Biochemist: Which surface of the target, a putative pre-16S rRNA nuclease from Clavibacter sepedonicus, does this 63-residue minibinder cover?

The target sequence is MRVGSRLAVDVGKARIGLARSDPHGLIATPVETVPRDAAGSADVRRILEVAAEIDCTELVVGLPLALSGRATASTDDAEGFARRLADATEIRVRLVDERLSTVSAQGALRASGRGSRKQKPVIDQVAAVIILQHALETERAAGSPPGALVPRNRVDPDRHA

The starting binder is DDDEDEEDFKLLEEFLRKNRRIFKKLEEQMERDPDDYEKLEKYYEQMKKLREEFLKEFKRRNQ

Modelled complex:
């Protein structure tokens, strides 16, 4: 298991849920909910401020897929957000498949969110914790980093010097 | 039904409250003695059990 606190990012249309781990990657805990910034970068900026506050070594972006594995509009949105993060920081960004954790949590969260808009930040934070804890467990079981590394657009041809 | 929605929301809040409590204990233990792996593993197992029970109960209520 790699050392360093991770920060999970659960990307929604209106809100982003955040969860963090301890430095040994044992336990995920909620952090906050961040509003999406459709016109600017205040959401990315806040996430990176949180990452700095916890000495984050890796960002984990949940990748929502249909149960069939098919990409959806939410999938494209999460991938785009992950690229915005990767382009804005030197911290590694990973996309982690939400299907196992999302199915169980999504079913429960959908039923609990019926008729109550005030509960949405709590739901977002629970979802972020479940996503991150699943990513931590995947790494523990496999002995390797979870999901897929998001490439940066920045290229440094002189890195080896 | 409002009573079932309220109970589901209370389940979510209880999960977060217990999660934060275990996490704080883990952090305090790491500050005191980061090499006491038996205690660190105990908090990890407590959190795993909390998560499993939460997911079971939440799934049961939504079946």
């Amino acid at each position: 298991m790699r050392v360093g606190s991770r920060l999970a990012v659960d990307v929604g249309k209106a809100r982003i849920g955040l969860a963090r781990s301890d430095p040994h990657g044992l336990i995920a805990t909620p952090v906050e909910t961040v509003p999406r910034d459709a016109a600017g970068s205040a959401d990315v900026r806040r996430i990176l401020e949180v990452a700095a506050e916890i000495d984050c070594t890796e960002l984990v972006v949940g990748l929502p897929l249909a149960l069939s594995g098919r990409a959806t509009a939410s999938t494209d949105d999460a991938e785009g957000f992950a690229r915005r993060l990767a382009d804005a920081t030197e911290i590694r960004v990973r996309l982690v498949d939400e299907r196992l954790s999302t199915v169980s949590a999504q079913g429960a969260l959908r039923a609990s969110g019926r008729g109550s808009r005030k509960q949405k930040p709590v739901i977002d934070q629970v979802a972020a914790v479940i996503i991150l804890q699943h990513a931590l467990e995947t790494e523990r079981a496999a002995g390797s980093p979870p999901g897929a590394l998001v490439p940066r657009n920045r290229v440094d041809p002189d890195r080896h010097a | 039904d409002d009573d079932e929605d309220e109970e589901d929301f209370k389940l979510l809040e209880e999960f977060l409250r217990k999660n934060r409590r275990i996490f704080k204990k883990l952090e305090e233990q790491m500050e005191r003695d980061p090499d006491d792996y038996e205690k660190l593993e105990k908090y990890y197992e407590q959190m795993k059990k909390l998560r499993e029970e939460f997911l079971k109960e939440f799934k049961r209520r939504n079946q």

Structural biologist: Every structure and binding effect we discuss is computed, not measured. Two binder helices cover a largely hydrophobic target surface, including Ile27 and Pro30 on one side and the helical residues Leu109, Val122, Val126 and Val129 on the other. The target's Arg20 and Glu137 offer charged partners.

Biochemist: Does Arg20→Lys/Arg51→Leu in the binder improve binding?

Structural biologist: Binder Arg20 touches target Pro30 and hydrogen-bonds to Gln125, while Arg51 meets target Gln133 and pairs with Glu137. Yes, predicted binding improves, making this the baseline, the design we build on. Lys20 keeps Pro30 and Leu51 keeps Gln133, but both polar links disappear, so the contacts don't explain the gain.

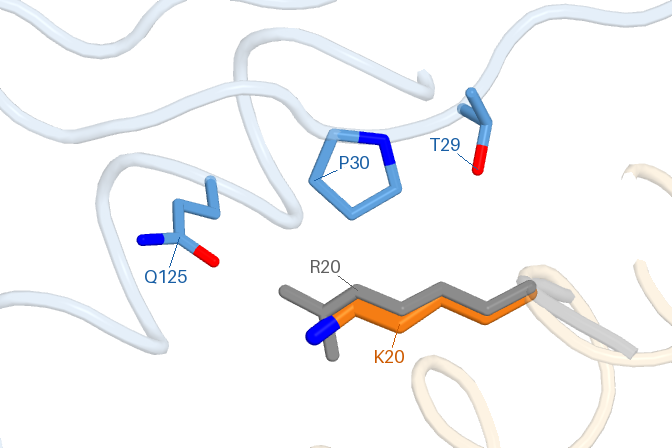
Arg20→Lys beside target Thr29, Pro30 and Gln125, with the old side chain gray, the new orange and target residues blue. The close-ups each come from a single predicted structure, whose polar contacts are dashed; the text follows the consensus of the predictions, so the two can differ.

Biochemist: Is Phe15→His/Lys20→Gly predicted to bind more strongly?

Structural biologist: Phe15 covers target Val126 and Val129, and Lys20 rests on Pro30. No, it appears to bind far more weakly. No reliable pose emerges. Histidine may cover valines poorly, and glycine may loosen the helix.

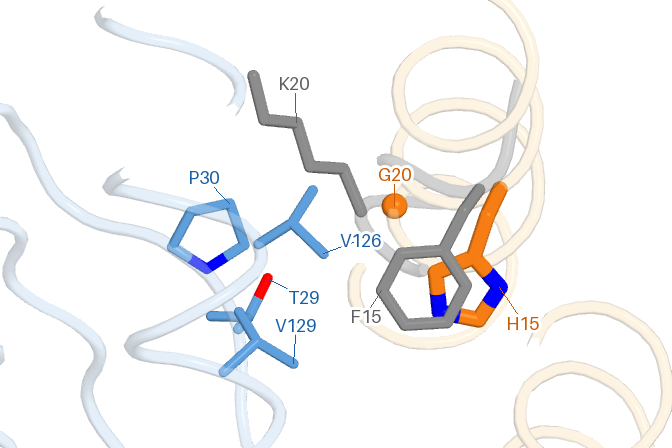
Phe15→His/Lys20→Gly laid onto the earlier pose, near target Pro30, Val126 and Val129.

Biochemist: Does binding go down after Asp5→Glu/Phe58→Leu?

Structural biologist: Asp5 grazes target Ser112 and Arg114; Phe58 lies against Ala108 and Leu109. Yes, predicted binding falls sharply. Glu5 brushes target Arg117, Leu58 keeps only Ala108, and binder Glu27 loses its salt bridge to target Arg20. Those losses may matter, but neither mutation can be blamed alone.

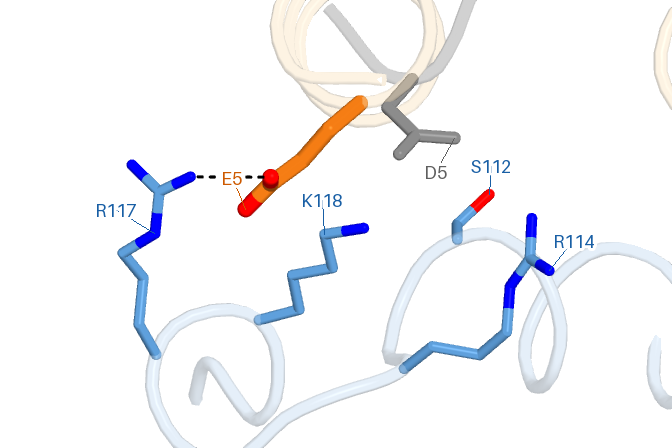
Asp5→Glu near target Ser112, Arg114 and Arg117.

Biochemist: Does Asp5→Glu/Met30→Ile/Lys59→Glu cost us anything?

Structural biologist: Asp5 is peripheral, Met30 contacts target Asp22 and His24, and Lys59 has no steady partner. Predicted binding holds, and the baseline stays. Ile30 keeps both contacts and the glutamates only skim the target, which probably explains the tie.

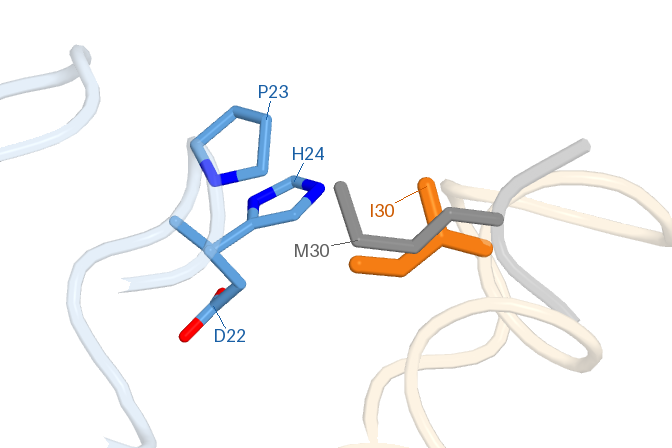
Met30→Ile beside target Asp22, Pro23 and His24.

Biochemist: How does Phe23→Gln/Phe58→Ser compare with the baseline?

Structural biologist: Phe23 nestles among target Arg20, Ser21, Asp22, Ile27 and Thr29; Phe58 covers Ala108 and Leu109. The mutant is predicted to underperform badly. It has no dependable pose, plausibly because polar groups replace two hydrophobic rings at once.

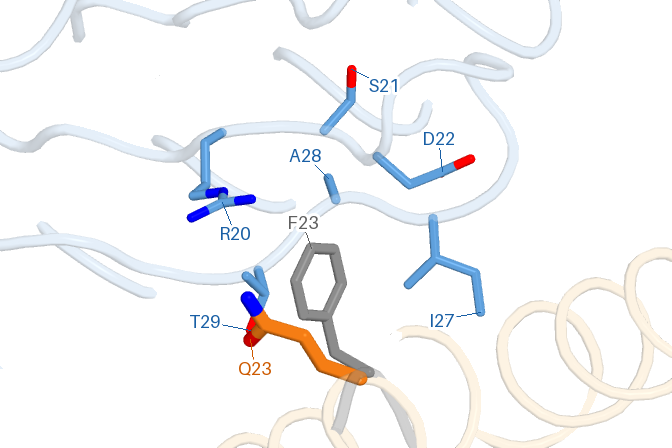
Phe23→Gln laid onto the earlier pose, near target Arg20, Asp22, Ile27 and Thr29.

Biochemist: What's Leu12→Met likely to do?

Structural biologist: Leu12 sits against target Leu109, Val122 and Val126. The mutation is expected to enhance binding and joins the baseline. Met12 contacts target Ile123 and Val126, while binder Leu16 gains target Gln125. A flexible, unbranched chain may fit this hydrophobic patch better.

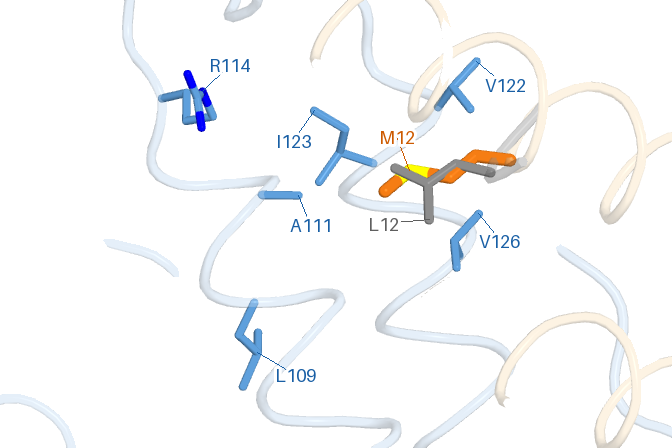
Leu12→Met among target Leu109, Val122, Ile123 and Val126.

Biochemist: Does Glu6→Trp/Phe15→Tyr/Glu27→Ala improve binding?

Structural biologist: Glu6 has no regular partner, Phe15 covers target Val126 and Val129, and Glu27 pairs with target Arg20. No, predicted binding is much worse. Trp6 and Ala27 make no lasting contact, and Tyr15 keeps only Val129. Losing the Arg20 salt bridge, plus another between binder Glu41 and target Arg140, may contribute.

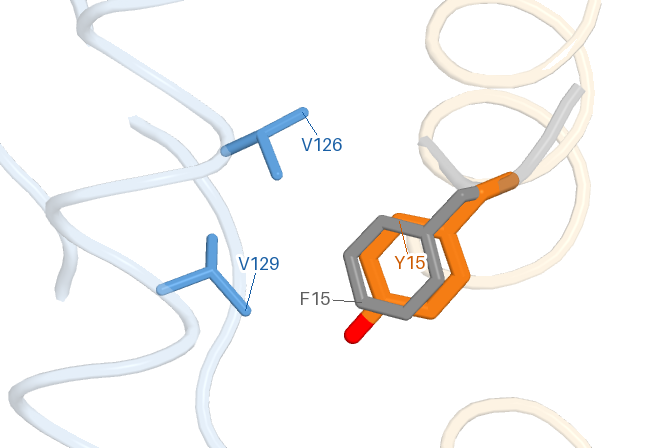
Phe15→Tyr beside target Val126 and Val129.

Biochemist: Is Lys20→Trp/Phe23→Val/Leu51→Thr predicted to bind more strongly?

Structural biologist: On the target, Lys20 touches Pro30, Phe23 the patch around Ile27, and Leu51 Gln133. No, modelled binding is far weaker. Trp20 finds no steady partner, and Val23 and Thr51 hardly reach the surface. Binder Leu55 gains target Ala105, apparently too little compensation.

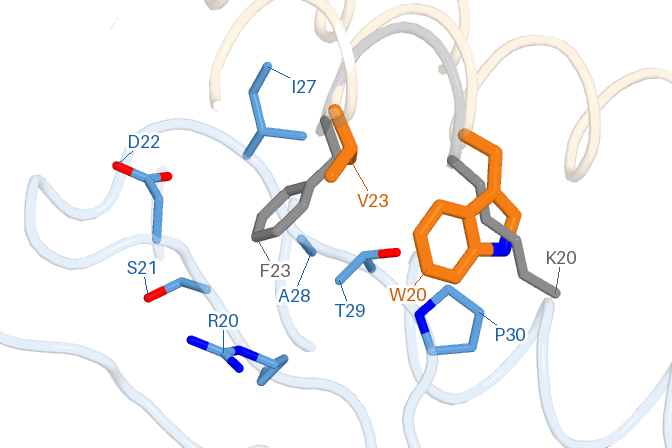
Phe23→Val and Lys20→Trp near target Arg20, Ile27, Thr29 and Pro30.

Biochemist: After Met12→Phe/Asn19→Ser, does binding drop?

Structural biologist: Met12 contacts target Ile123 and Val126; Asn19 hydrogen-bonds to target Thr29 and the Ala28 backbone. Yes, it drops steeply in the prediction. Phe12 keeps both partners, but Ser19 holds only Ala28. Serine may be too short to reach Thr29, though the rigid ring could also hurt.

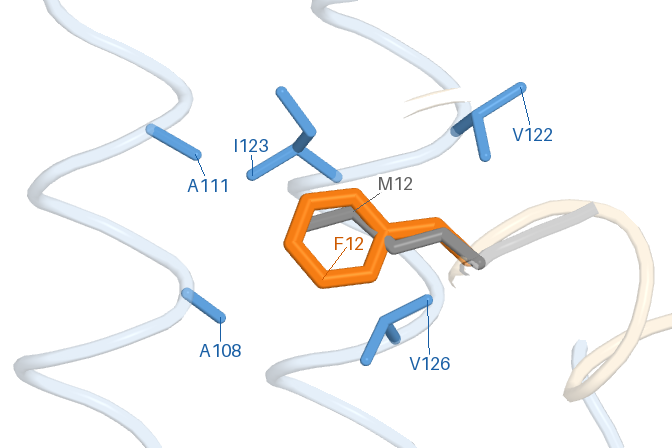
Met12→Phe near target Val122, Ile123 and Val126.

Biochemist: Is there any cost to Leu40→Gln/Tyr43→Ile/Glu45→Leu?

Structural biologist: Leu40 skims target His24 and Leu26, Tyr43 grazes Ile27, and Glu45 has no stable contact. Yes, much of the predicted binding is lost. The mutant cannot be placed confidently. Such faint contacts don't explain that; perhaps the binder's own fold suffers.

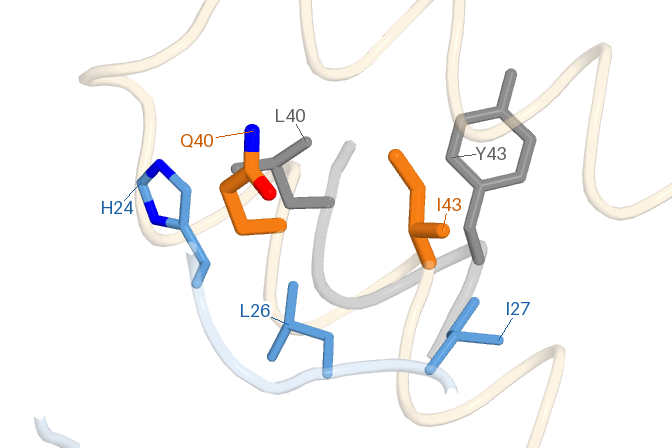
Leu40→Gln and Tyr43→Ile laid onto the earlier pose, near target His24, Leu26 and Ile27.

Biochemist: How does Phe9→Ser/Phe23→Met measure up?

Structural biologist: Phe9 leans on target Lys120 and Val122, and Phe23 fills the patch around Ile27. It probably matches the baseline in computed binding, and isn't kept. Ser9 merely brushes Lys120, but Met23 retains target Asp22, Ile27 and Thr29. Methionine seems large enough to substitute, and the ring at 9 looks dispensable.

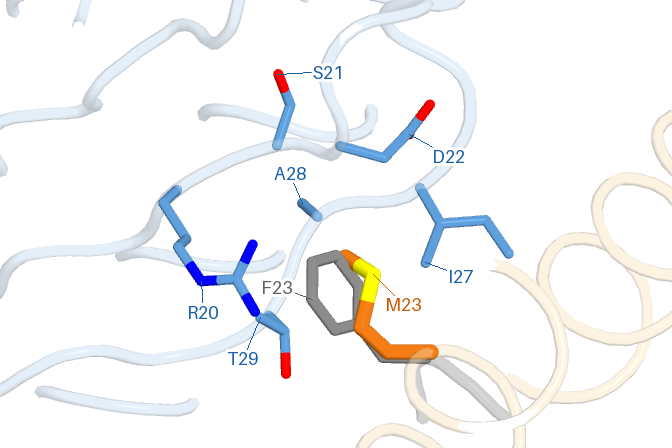
Phe23→Met among target Arg20, Asp22, Ile27 and Thr29.

Biochemist: What should Met12→Phe/Tyr44→Gly do to binding?

Structural biologist: Met12 meets target Ile123 and Val126; Tyr44 lies against target Leu26, Glu137 and Arg140. Expected binding diminishes greatly. Phe12 adds target Leu109, but Gly44 makes scant contact and binder Glu41 loses Arg140. Glycine may cost packing and helix stability, though Phe12 remains a suspect too.

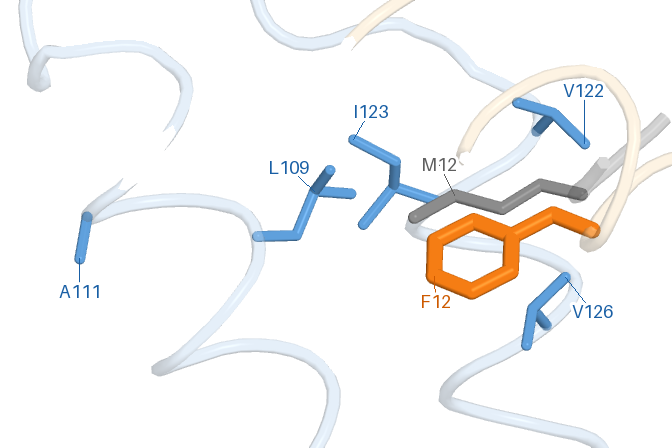
Met12→Phe beside target Leu109, Ile123 and Val126.

Biochemist: Does Asp2→Ser/Met47→Arg improve binding?

Structural biologist: Asp2 has no steady partner, while Met47 touches target Ile27 and Gln133. No, predicted binding is far worse. Arg47 keeps both and pairs with target Glu137, but binder Asn19 loses its hydrogen bond to Thr29. The long arginine may nudge the binder out of position despite the new salt bridge.

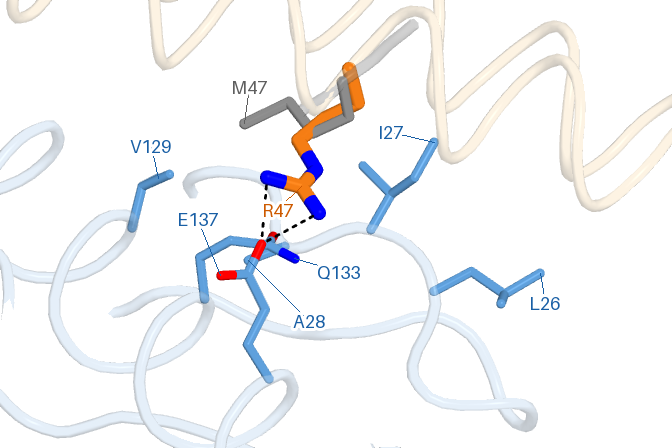
Met47→Arg near target Ile27, Gln133 and Glu137.

Biochemist: Is Tyr44→Glu predicted to bind more strongly?

Structural biologist: Tyr44 rests on target Leu26, Glu137 and Arg140. No, it appears comparable, so the baseline stands. Glu44 keeps Leu26 and forms a salt bridge with Arg140, which may offset the missing ring.

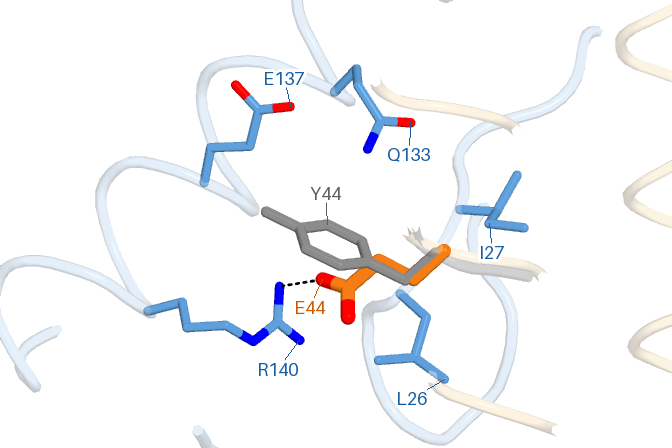
Tyr44→Glu beside target Leu26, Glu137 and Arg140.

Biochemist: Does binding go down with Met47→Glu/Leu51→Arg/Phe58→Leu?

Structural biologist: Met47 touches target Ile27 and Gln133, Leu51 also meets Gln133, and Phe58 now only grazes Ala108. No, predicted binding goes up, and this becomes the baseline. Glu47 keeps Ile27, the restored Arg51 contacts target Ile130 and Gln133 and pairs with Glu137, and Leu58 reaches Leu109. Binder Tyr44 gains a hydrogen bond to Glu137 and binder Leu55 meets Ile130, though some contacts elsewhere lapse. The network around Glu137 may help, but no single mutation earns the credit.

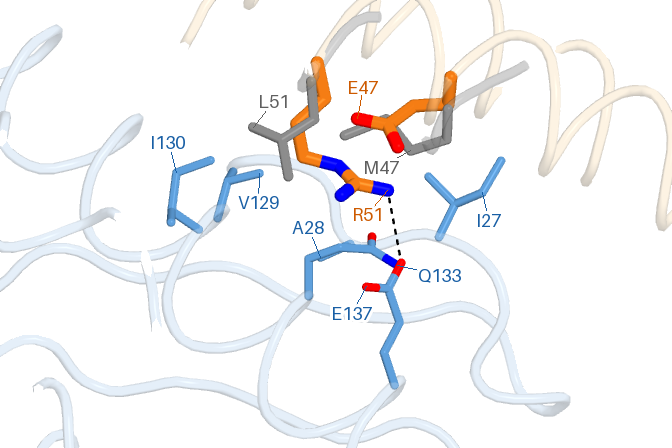
Leu51→Arg and Met47→Glu near target Ile27, Ile130, Gln133 and Glu137.

Biochemist: Does Phe9→Leu/Tyr43→Ile cost us anything?

Structural biologist: Phe9 now lies on target Gln119 and Val122, and Tyr43 skims Ile27. No cost is predicted, but no gain either, so neither is kept. Leu9 shifts to target Lys120 and Ile123, and Ile43 still brushes Ile27, suggesting both positions are tolerant.

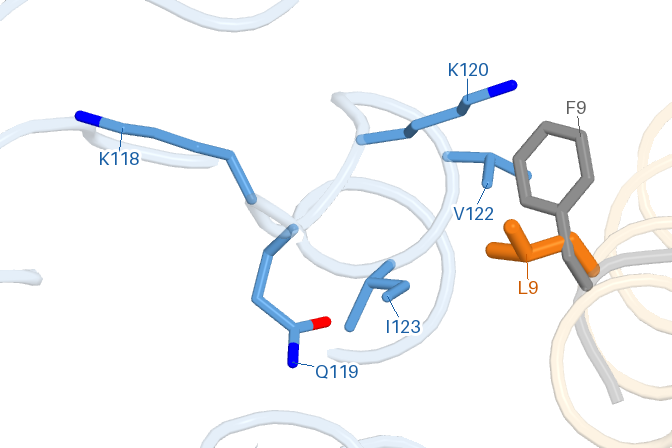
Phe9→Leu near target Gln119, Lys120, Val122 and Ile123.

Biochemist: Which design comes out best?

Structural biologist: The one carrying Leu12→Met/Arg20→Lys/Met47→Glu/Phe58→Leu, predicted to bind far better than the start, with a confidently modelled interface.

Its sequence is DDDEDEEDFKLMEEFLRKNKRIFKKLEEQMERDPDDYEKLEKYYEQEKKLREEFLKELKRRNQ

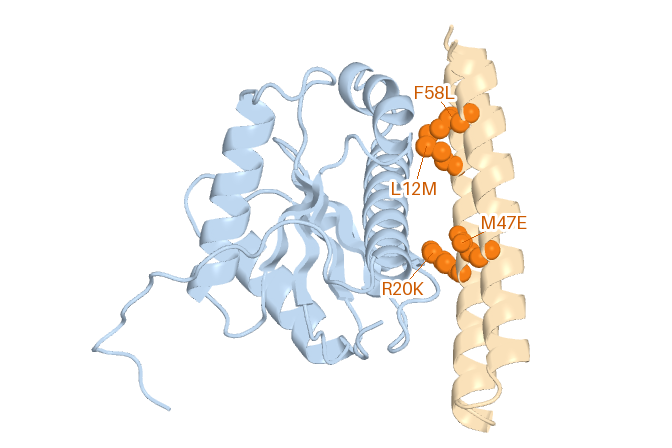
The final complex, with the target pale blue, the binder pale orange and side chains that differ from the start as orange spheres.

Biochemist: So what does this target want from a binder?

Structural biologist: The predictions favor hydrophobic cover for target Ile123, Val126 and Val129, supplied by binder Met12, Phe15 and Leu16; only methionine at 12 shows a benefit in isolation. They also favor a large nonpolar residue at binder position 23, phenylalanine or perhaps methionine, with Asn19 hydrogen-bonding to target Ala28 and Thr29, and Glu27 pairing with target Arg20.

On the binder's second helix, they favor Glu47, Arg51 and Leu58 together, facing target Ile27, Glu137 and Leu109 respectively. Position 44 accepts tyrosine or, in the background tried, glutamate, while 9, 30 and 43 seem forgiving.

They argue against glycine in these helices, small or polar residues at 23, histidine or tyrosine at 15, serine at 19, phenylalanine at 12 and arginine at 47. Each warning comes from combined mutations, though, and context matters: Leu58 appears both in a large predicted loss and in the best design.